# Reshaping a minibinder against a PEP-utilizing enzyme

The surface this binder covers is built mostly from short helices. An isoleucine, a pair of prolines and a leucine give it a greasy character, with a histidine and a few charged side chains around them. It belongs to a PEP-utilizing enzyme from Bacillota, and the sequence here may be just one domain of that protein.

Target sequence: MPLTGQGRRNGRILTRPEDGDQLQPGEILVTSTTNIGWTPLFPKAAAIVTDVGAPLSHAAIVARELGIPVVVGCGDATAKLVTGDRIVVDGGQGTVRILEKIRESEDQTES

Starting binder, a 63-residue minibinder: PLPEANFSEEQKRLIEEAVEAGGVDSEEEFEELARRMGVEPTERMLHAIAYLYARLVQRELNQ

The predicted pose of the binder on its target:
């Protein structure tokens, strides 16, 4: 059962796969590019967004095989998003929408 | 022609062992795993190993 106030999907901007412990389960992984070292993080992510990548890139293929929504080749996702932004990813339509920017935290919180 | 993972039983066991230990998060660690498996660390083989690794992680998380 979905619960109001849970299941929020925050973007998590990472630059290195070694920082993957910062990705909380259910967050959306946002990065510039991916390589093989990123692959173990994919199951933890609710969705994956990359700046660089073609539809047949490794990231897109692996995410699809794992059943995880993915949008590649956004161009400037890491420039437009910061960790904590609330976003929605539609892998079927290839879209990323920003629901809420974390500028002035309403309660200083993602608590 | 390798998405079905033509790895031997022993090679698959090594991947499962790596998943249980956790923490494989770099190309270098996948290259080391490939070497232990007796597999040439080509891009294709590393991709295949990492995919199976991630699928096993996913299965653990979904159960």

Nothing here was measured: all structures and outcomes are computed predictions. The binder lays its third helix across the target, with help from its second helix and the preceding loop. In each round, a script makes replacements in the template, meaning the best design so far.

## Round 1: L46N/A54S

Both replacements put polar groups on the binder's third helix, where Leu46 rests on the target's Ile36 and Ala54 sits against its Thr39, Pro43 and Leu66. Predicted affinity falls sharply relative to the template. The variant has no reliable pose. Burying polar groups against greasy partners is a plausible cost, though either change could be responsible.

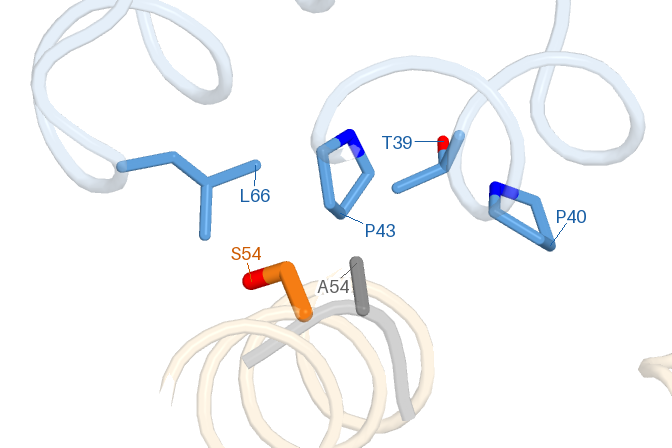
A54S overlaid on the template's pose near the target's Thr39, Pro40, Pro43 and Leu66, with the old side chain gray, the new one orange and target residues blue. Dashes in these pictures mark polar contacts in a single prediction; a bond that most other predictions lack is treated as absent in the text.

## Round 2: S26N/A54I

The binder's Ser26 only grazes the target's Gly37, while Ala54 is tucked against Thr39, Pro43 and Leu66. With S26N/A54I, modeled binding deteriorates badly. Again no convincing complex forms. Isoleucine may be too bulky for a space that suits a methyl group, although neither replacement at 54 comes alone.

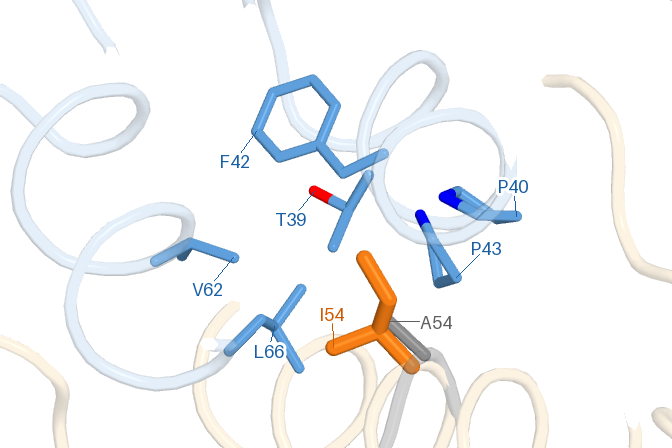
A54I overlaid on the template's pose, among target residues including Thr39, Pro43 and Leu66.

## Round 3: E27Q

Glu27, on the binder's second helix, leans on the target's Ile36. Carrying E27Q, the binder is predicted to hold about as well as the template, which stays. Glutamine keeps the contact, suggesting that the charge is dispensable. Elsewhere, the binder's Leu2 reaches the target's Ile61 and Glu65, and its Glu43 loses a hydrogen bond to the target's His58.

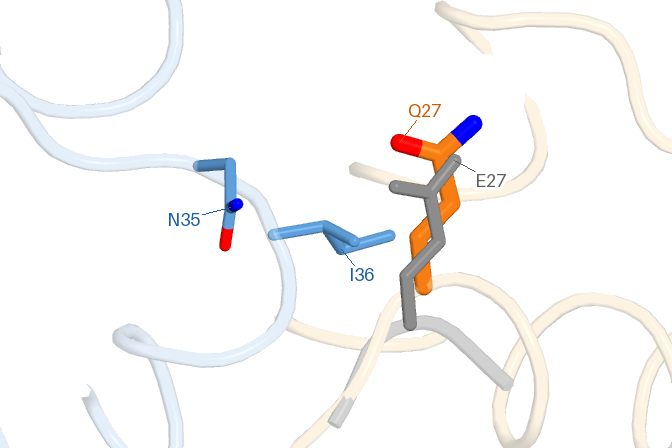
E27Q beside the target's Asn35 and Ile36.

## Round 4: L46M/L61D

The binder's Leu46 touches the target's Ile36, and its Leu61, at the end of the third helix, covers the target's Pro43 and Lys44. L46M/L61D yields a much looser binder in the prediction, with no trustworthy pose. Aspartate might pair with a lysine, but it is short and a poor cover for a proline ring. The methionine could also contribute.

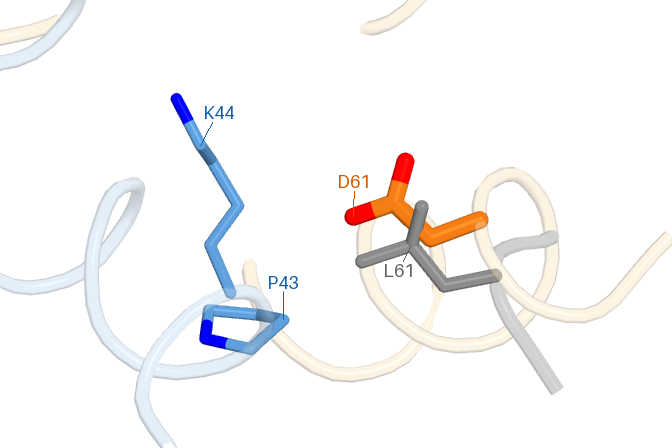
L61D with the target's Pro43 and Lys44.

## Round 5: E27L/Y53F

Here the binder gives up the charge of Glu27, next to the target's Ile36, and the hydroxyl of Tyr53, which lies on the target's Pro40. The modeled complex suggests that E27L/Y53F loosens binding. Its pose is too uncertain to show why, but making both positions more hydrophobic brings no evident reward.

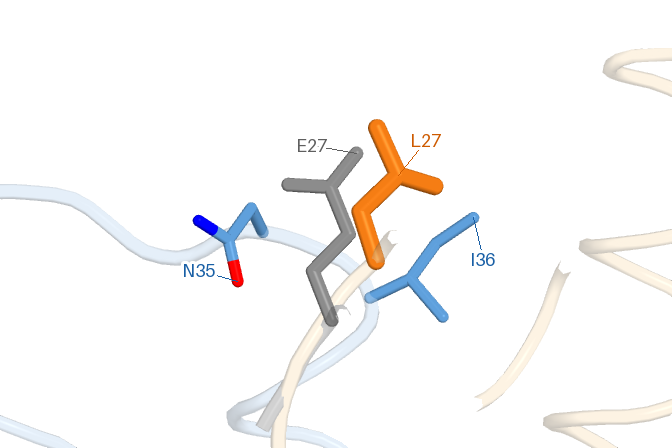
E27L near the target's Asn35 and Ile36.

## Round 6: E60R

Glu60 sits on the binder's third helix without any lasting contact to the target. Predicted affinity increases after E60R, and this variant becomes the template. Arginine makes no lasting contact either, and the hydrogen bond from the binder's Glu43 to the target's His58 disappears. The contacts do not explain the gain; a less negative overall charge is one possibility.

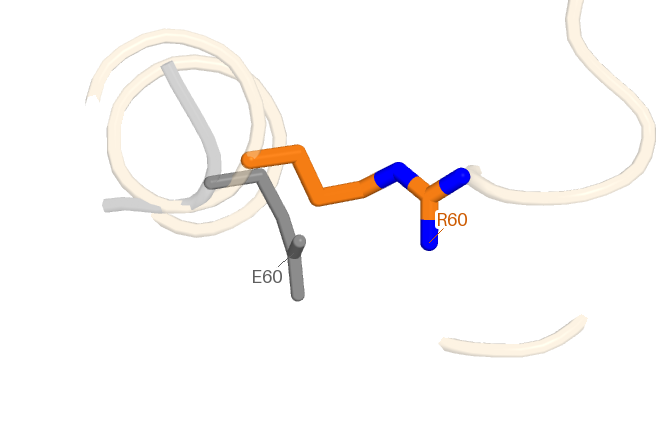
E60R, with no target residue near enough to draw.

## Round 7: E27K

In the new template, the binder's Glu27 touches the target's Asn35 and Ile36. With the charge reversed by E27K, computed binding holds steady, so the template is unchanged. Lysine keeps only the Ile36 contact. Like glutamate and glutamine, it has a carbon stem and a polar tip, which may be all this spot needs.

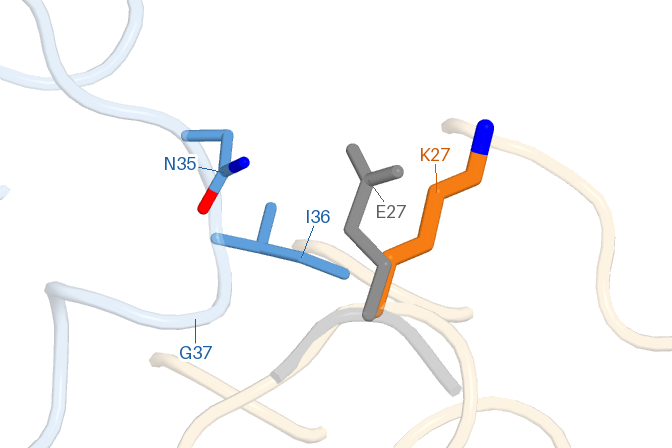
E27K alongside the target's Asn35, Ile36 and Gly37.

## Round 8: H47Y

The binder's His47 lies against the target's Ile36 and His58 and hydrogen bonds to the latter. Carrying H47Y, the design is predicted to be a stronger binder, and it takes over as template.

Tyrosine keeps both neighbors but hydrogen bonds to the backbone of the target's Ile36 instead. The binder's Glu43 regains its bond to His58, and its Tyr51 now touches the target's Val62. The longer aromatic side chain probably fills this space better while still finding a polar partner.

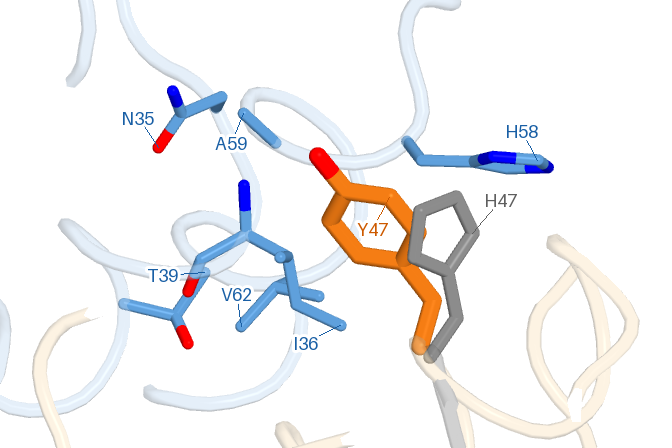
H47Y among target residues including Ile36, Thr39, His58 and Val62.

## Round 9: F30L/Q58K

The binder's Phe30 spans the target's Ile36 and Pro40. Its Gln58 lies against the target's Pro43 and Leu66 and hydrogen bonds to the Leu66 backbone. F30L/Q58K gives a far looser predicted binder, with no dependable pose. Leucine may cover too little surface, or lysine may sit poorly; this pair cannot separate the two.

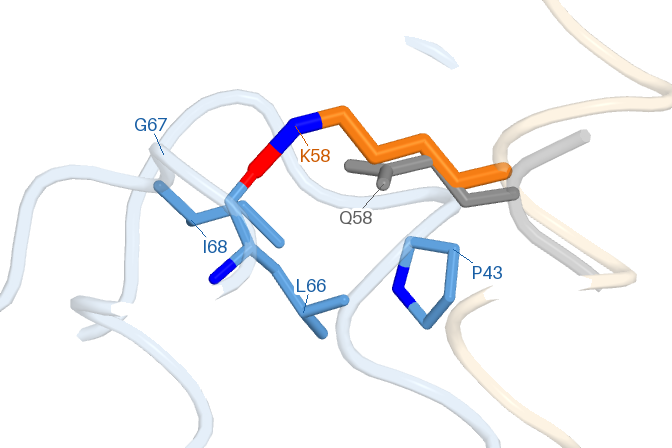
Q58K near the target's Pro43, Leu66, Gly67 and Ile68.

## Round 10: L2Y/V24A

Both positions are in binder loops: Leu2 touches the target's Ile61 and Val62, and Val24 just brushes its Gly37 and Pro40. The model suggests that L2Y/V24A leaves binding essentially unchanged, and neither replacement is kept. Alanine brushes the same residues. Tyrosine moves to the target's His58 and hydrogen bonds there while the binder's Glu43 loses its own bond, perhaps an even trade.

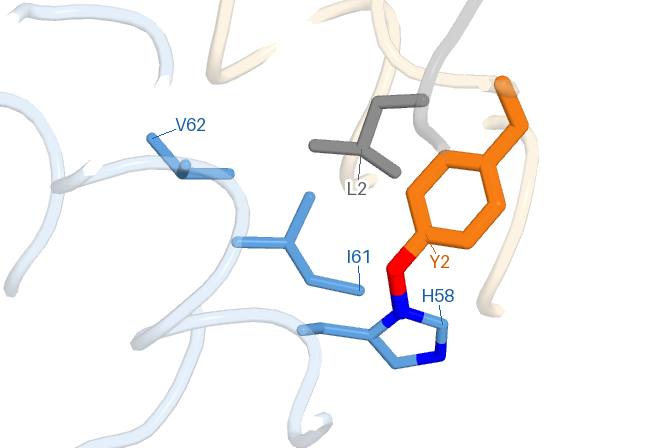
L2Y with the target's His58, Ile61 and Val62.

## Round 11: R44H/Y53W

The binder's Arg44 hardly reaches the target's His58, while Tyr53 rests on its Pro40. Predicted affinity decreases steeply following R44H/Y53W. The new side chains keep much the same contacts, and the binder's Ala50 picks up the target's Thr39, but its Asp25 leaves the target's Pro17 and Glu18. Tryptophan may displace that loop, though the contacts hardly account for so large a drop.

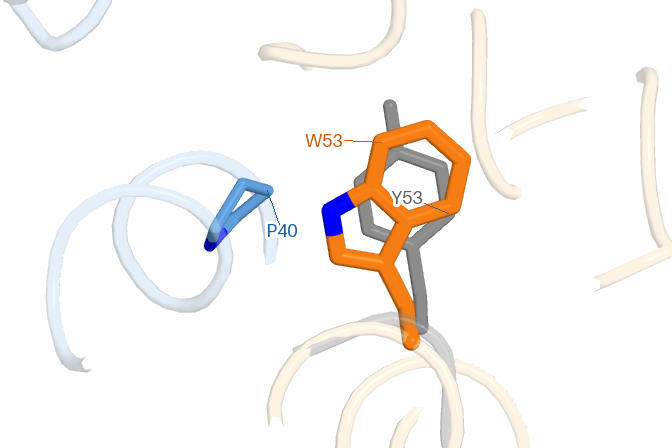
Y53W against the target's Pro40.

## Round 12: V24Y/V57Y

Two binder valines become tyrosines: Val24, at the fringe of the target's Gly37 and Pro40, and Val57, on its Pro43. With V24Y/V57Y, modeled binding deteriorates. Yet the binder's Tyr57 adds the target's Lys44, its Ala50 and Ala54 both gain Thr39, and Tyr24 stays at the fringe. Extra contact does not guarantee a better prediction, and the cause here is unclear.

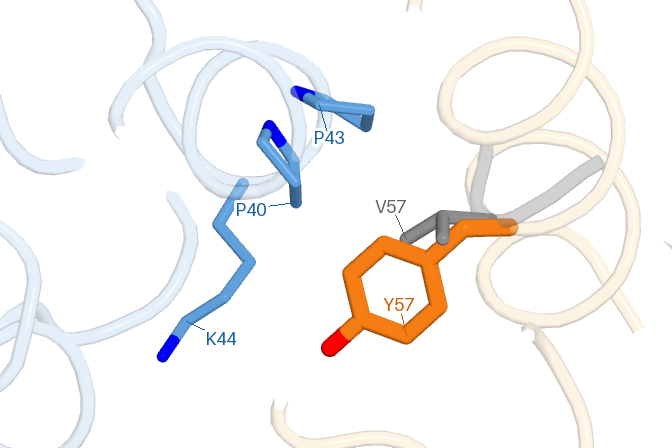
V57Y beside the target's Pro40, Pro43 and Lys44.

## Round 13: Y47W/Y51V

The binder's Tyr47 touches the target's Ile36 and His58, and Tyr51, a helical turn along, covers its Val62, Glu65 and Leu66. Carrying Y47W/Y51V, the binder is expected to be no different from the template, which remains in place.

Tryptophan spreads across the target's Asn35, Ile36, Thr39, His58 and Val62 and hydrogen bonds to His58. Valine only skims Val62, while the binder's Arg55 forms a salt bridge with the target's Glu65. A gain at 47 may be canceling a loss at 51.

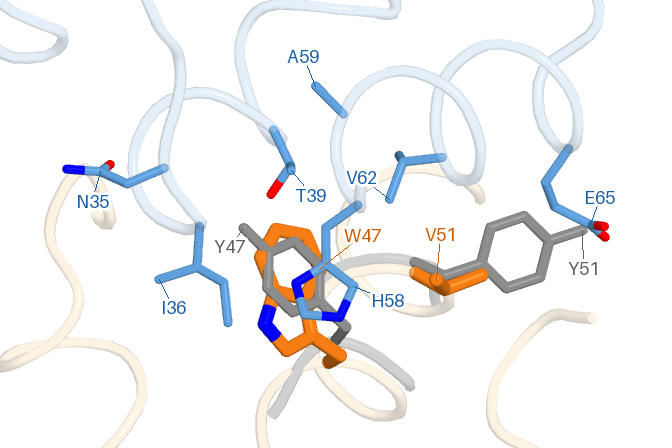
Y47W/Y51V with target residues including Ile36, His58, Val62 and Glu65.

## Round 14: Q58K

This time the only change is at the binder's Gln58, which touches the target's Pro43 and Leu66 and bonds to the Leu66 backbone. Q58K yields a much looser binder in the model.

Lysine keeps the hydrogen bond but stops packing against Leu66. Farther off, the binder's Tyr47 loses its bond to the target's Ile36, and its Leu2 leaves Val62. A charged tip probably suits this greasy spot poorly. This replacement alone could account for round 9, leaving the effect of F30L unknown.

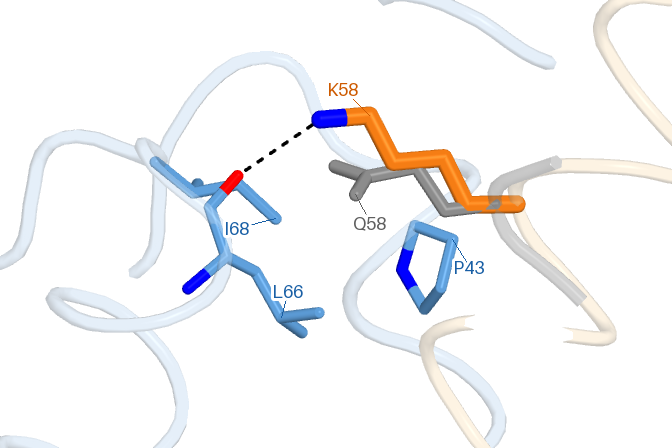
Q58K with the target's Pro43, Leu66 and Ile68.

## Round 15: Y47W/V57I

The binder's Tyr47, against the target's Ile36 and His58, again becomes tryptophan, and Val57, on the target's Pro43, grows by one carbon. The modeled complex suggests that Y47W/V57I tightens binding, and both enter the template.

Tryptophan makes the same broad contacts and His58 hydrogen bond as before, and adds the target's Ala59. Isoleucine reaches the target's Pro40 as well as Pro43, while the binder's Leu2 drops Ile61 and Val62. Fuller packing with Tyr51 intact is the likely reason, though neither replacement can claim sole credit.

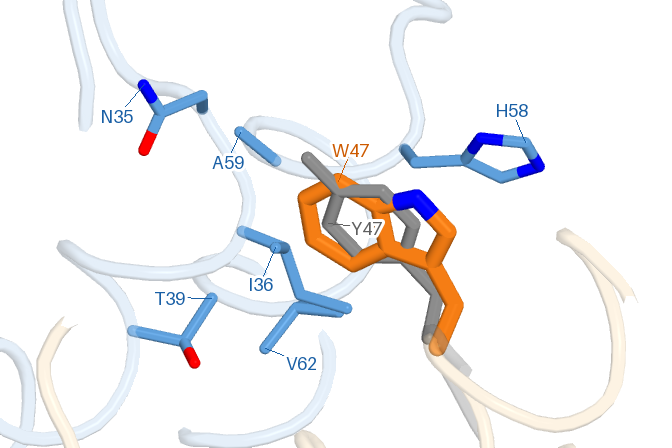
Y47W among the target's Asn35, Ile36, Thr39, His58, Ala59 and Val62.

## Round 16: E27K

The binder's Glu27 now touches only the target's Ile36. Predicted affinity is maintained after E27K, and the template keeps its glutamate. Lysine preserves the contact, and the binder's Leu2 returns to the target's Ile61. Charge again seems to matter little at 27.

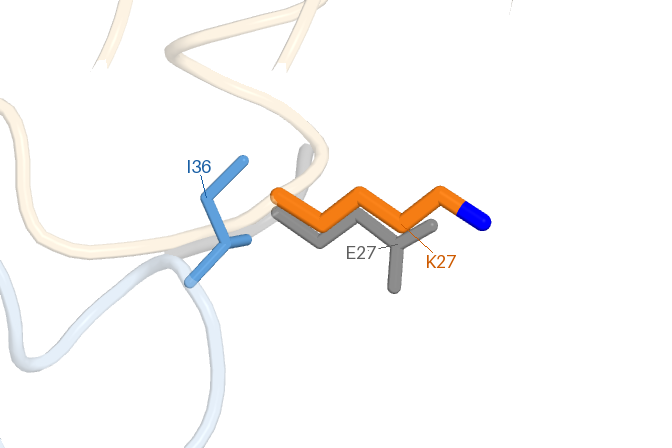
E27K next to the target's Ile36.

## Round 17: L2M/V24A

The binder's Leu2 currently rests on the target's Glu65, and Val24 still grazes its Gly37 and Pro40. With L2M/V24A, computed binding improves, making this the template. Methionine only brushes the target's Ile61 and Glu65, alanine stays peripheral, and the binder's Ala50 gains the target's Thr39. The helix may settle a little closer, but these small shifts explain little.

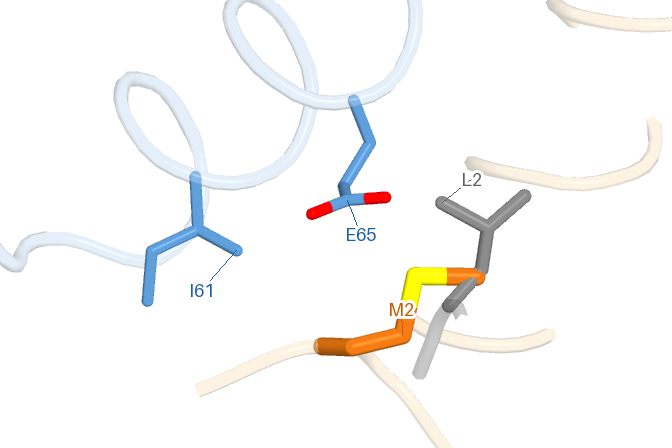
L2M near the target's Ile61 and Glu65, with the earlier binder overlaid on the variant's pose.

## Round 18: D25Y/Q58M

The binder's Asp25 touches the target's Pro17 and Glu18, close to the latter's like charge. Its Gln58 still packs against the target's Pro43 and Leu66 and bonds to the Leu66 backbone. Carrying D25Y/Q58M, the design is predicted to be a weaker binder.

Tyrosine removes the repulsion but abandons both neighbors, merely skimming the target's Gly37 and Pro40. Methionine keeps the packing and adds the target's Ile68, but loses the hydrogen bond. Either loss could outweigh the gains.

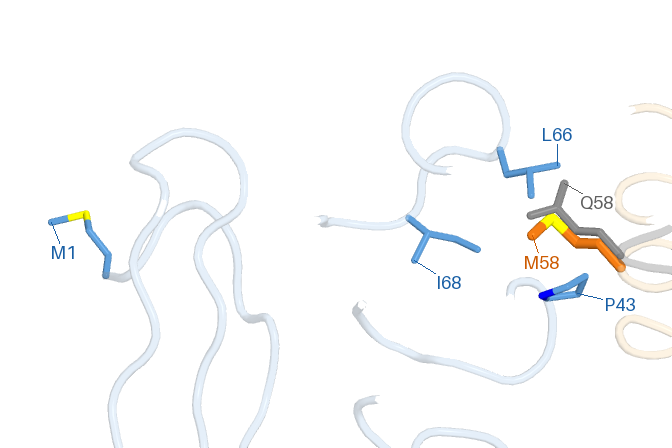
Q58M with the target's Met1, Pro43, Leu66 and Ile68.

## The resulting design

The best design is the template from round 17, carrying L2M/V24A/H47W/V57I/E60R relative to the start. It is predicted to bind far better than the starting binder, with a confidently modeled interface.

Final sequence: PMPEANFSEEQKRLIEEAVEAGGADSEEEFEELARRMGVEPTERMLWAIAYLYARLIQRRLNQ

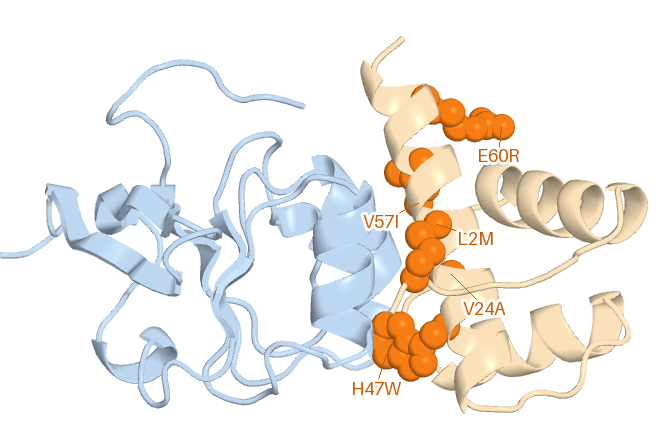
The whole final complex, with the target pale blue, the binder pale orange and side chains that differ from the start as orange spheres.

## What this target wants

The predictions favor a helix that covers the target's greasy patch and makes a few well-placed hydrogen bonds. Binder position 47 wants a large aromatic that can donate one, filling the space between the target's Ile36, His58 and Val62. Position 58 favors neutral glutamine, which both packs against the target's Leu66 and bonds to its backbone.

Around these, the favored binder has Phe30, Tyr51 and Tyr53 as flat covers, small alanines at 50 and 54, and Ile57 and Leu61 over the target's prolines. Evidence here is less direct, since these positions change only in pairs or not at all. Binder position 27 accepts glutamate, glutamine or lysine, and Arg60 and the Met2/Ala24 pair help for reasons the contacts leave open.

The clearest thing to avoid is lysine at binder position 58. The predictions also counsel caution with polar or bulky residues at 54, aspartate at 61, tyrosine at 57, and replacing Leu46 or Tyr53, although each of those warnings comes from paired replacements.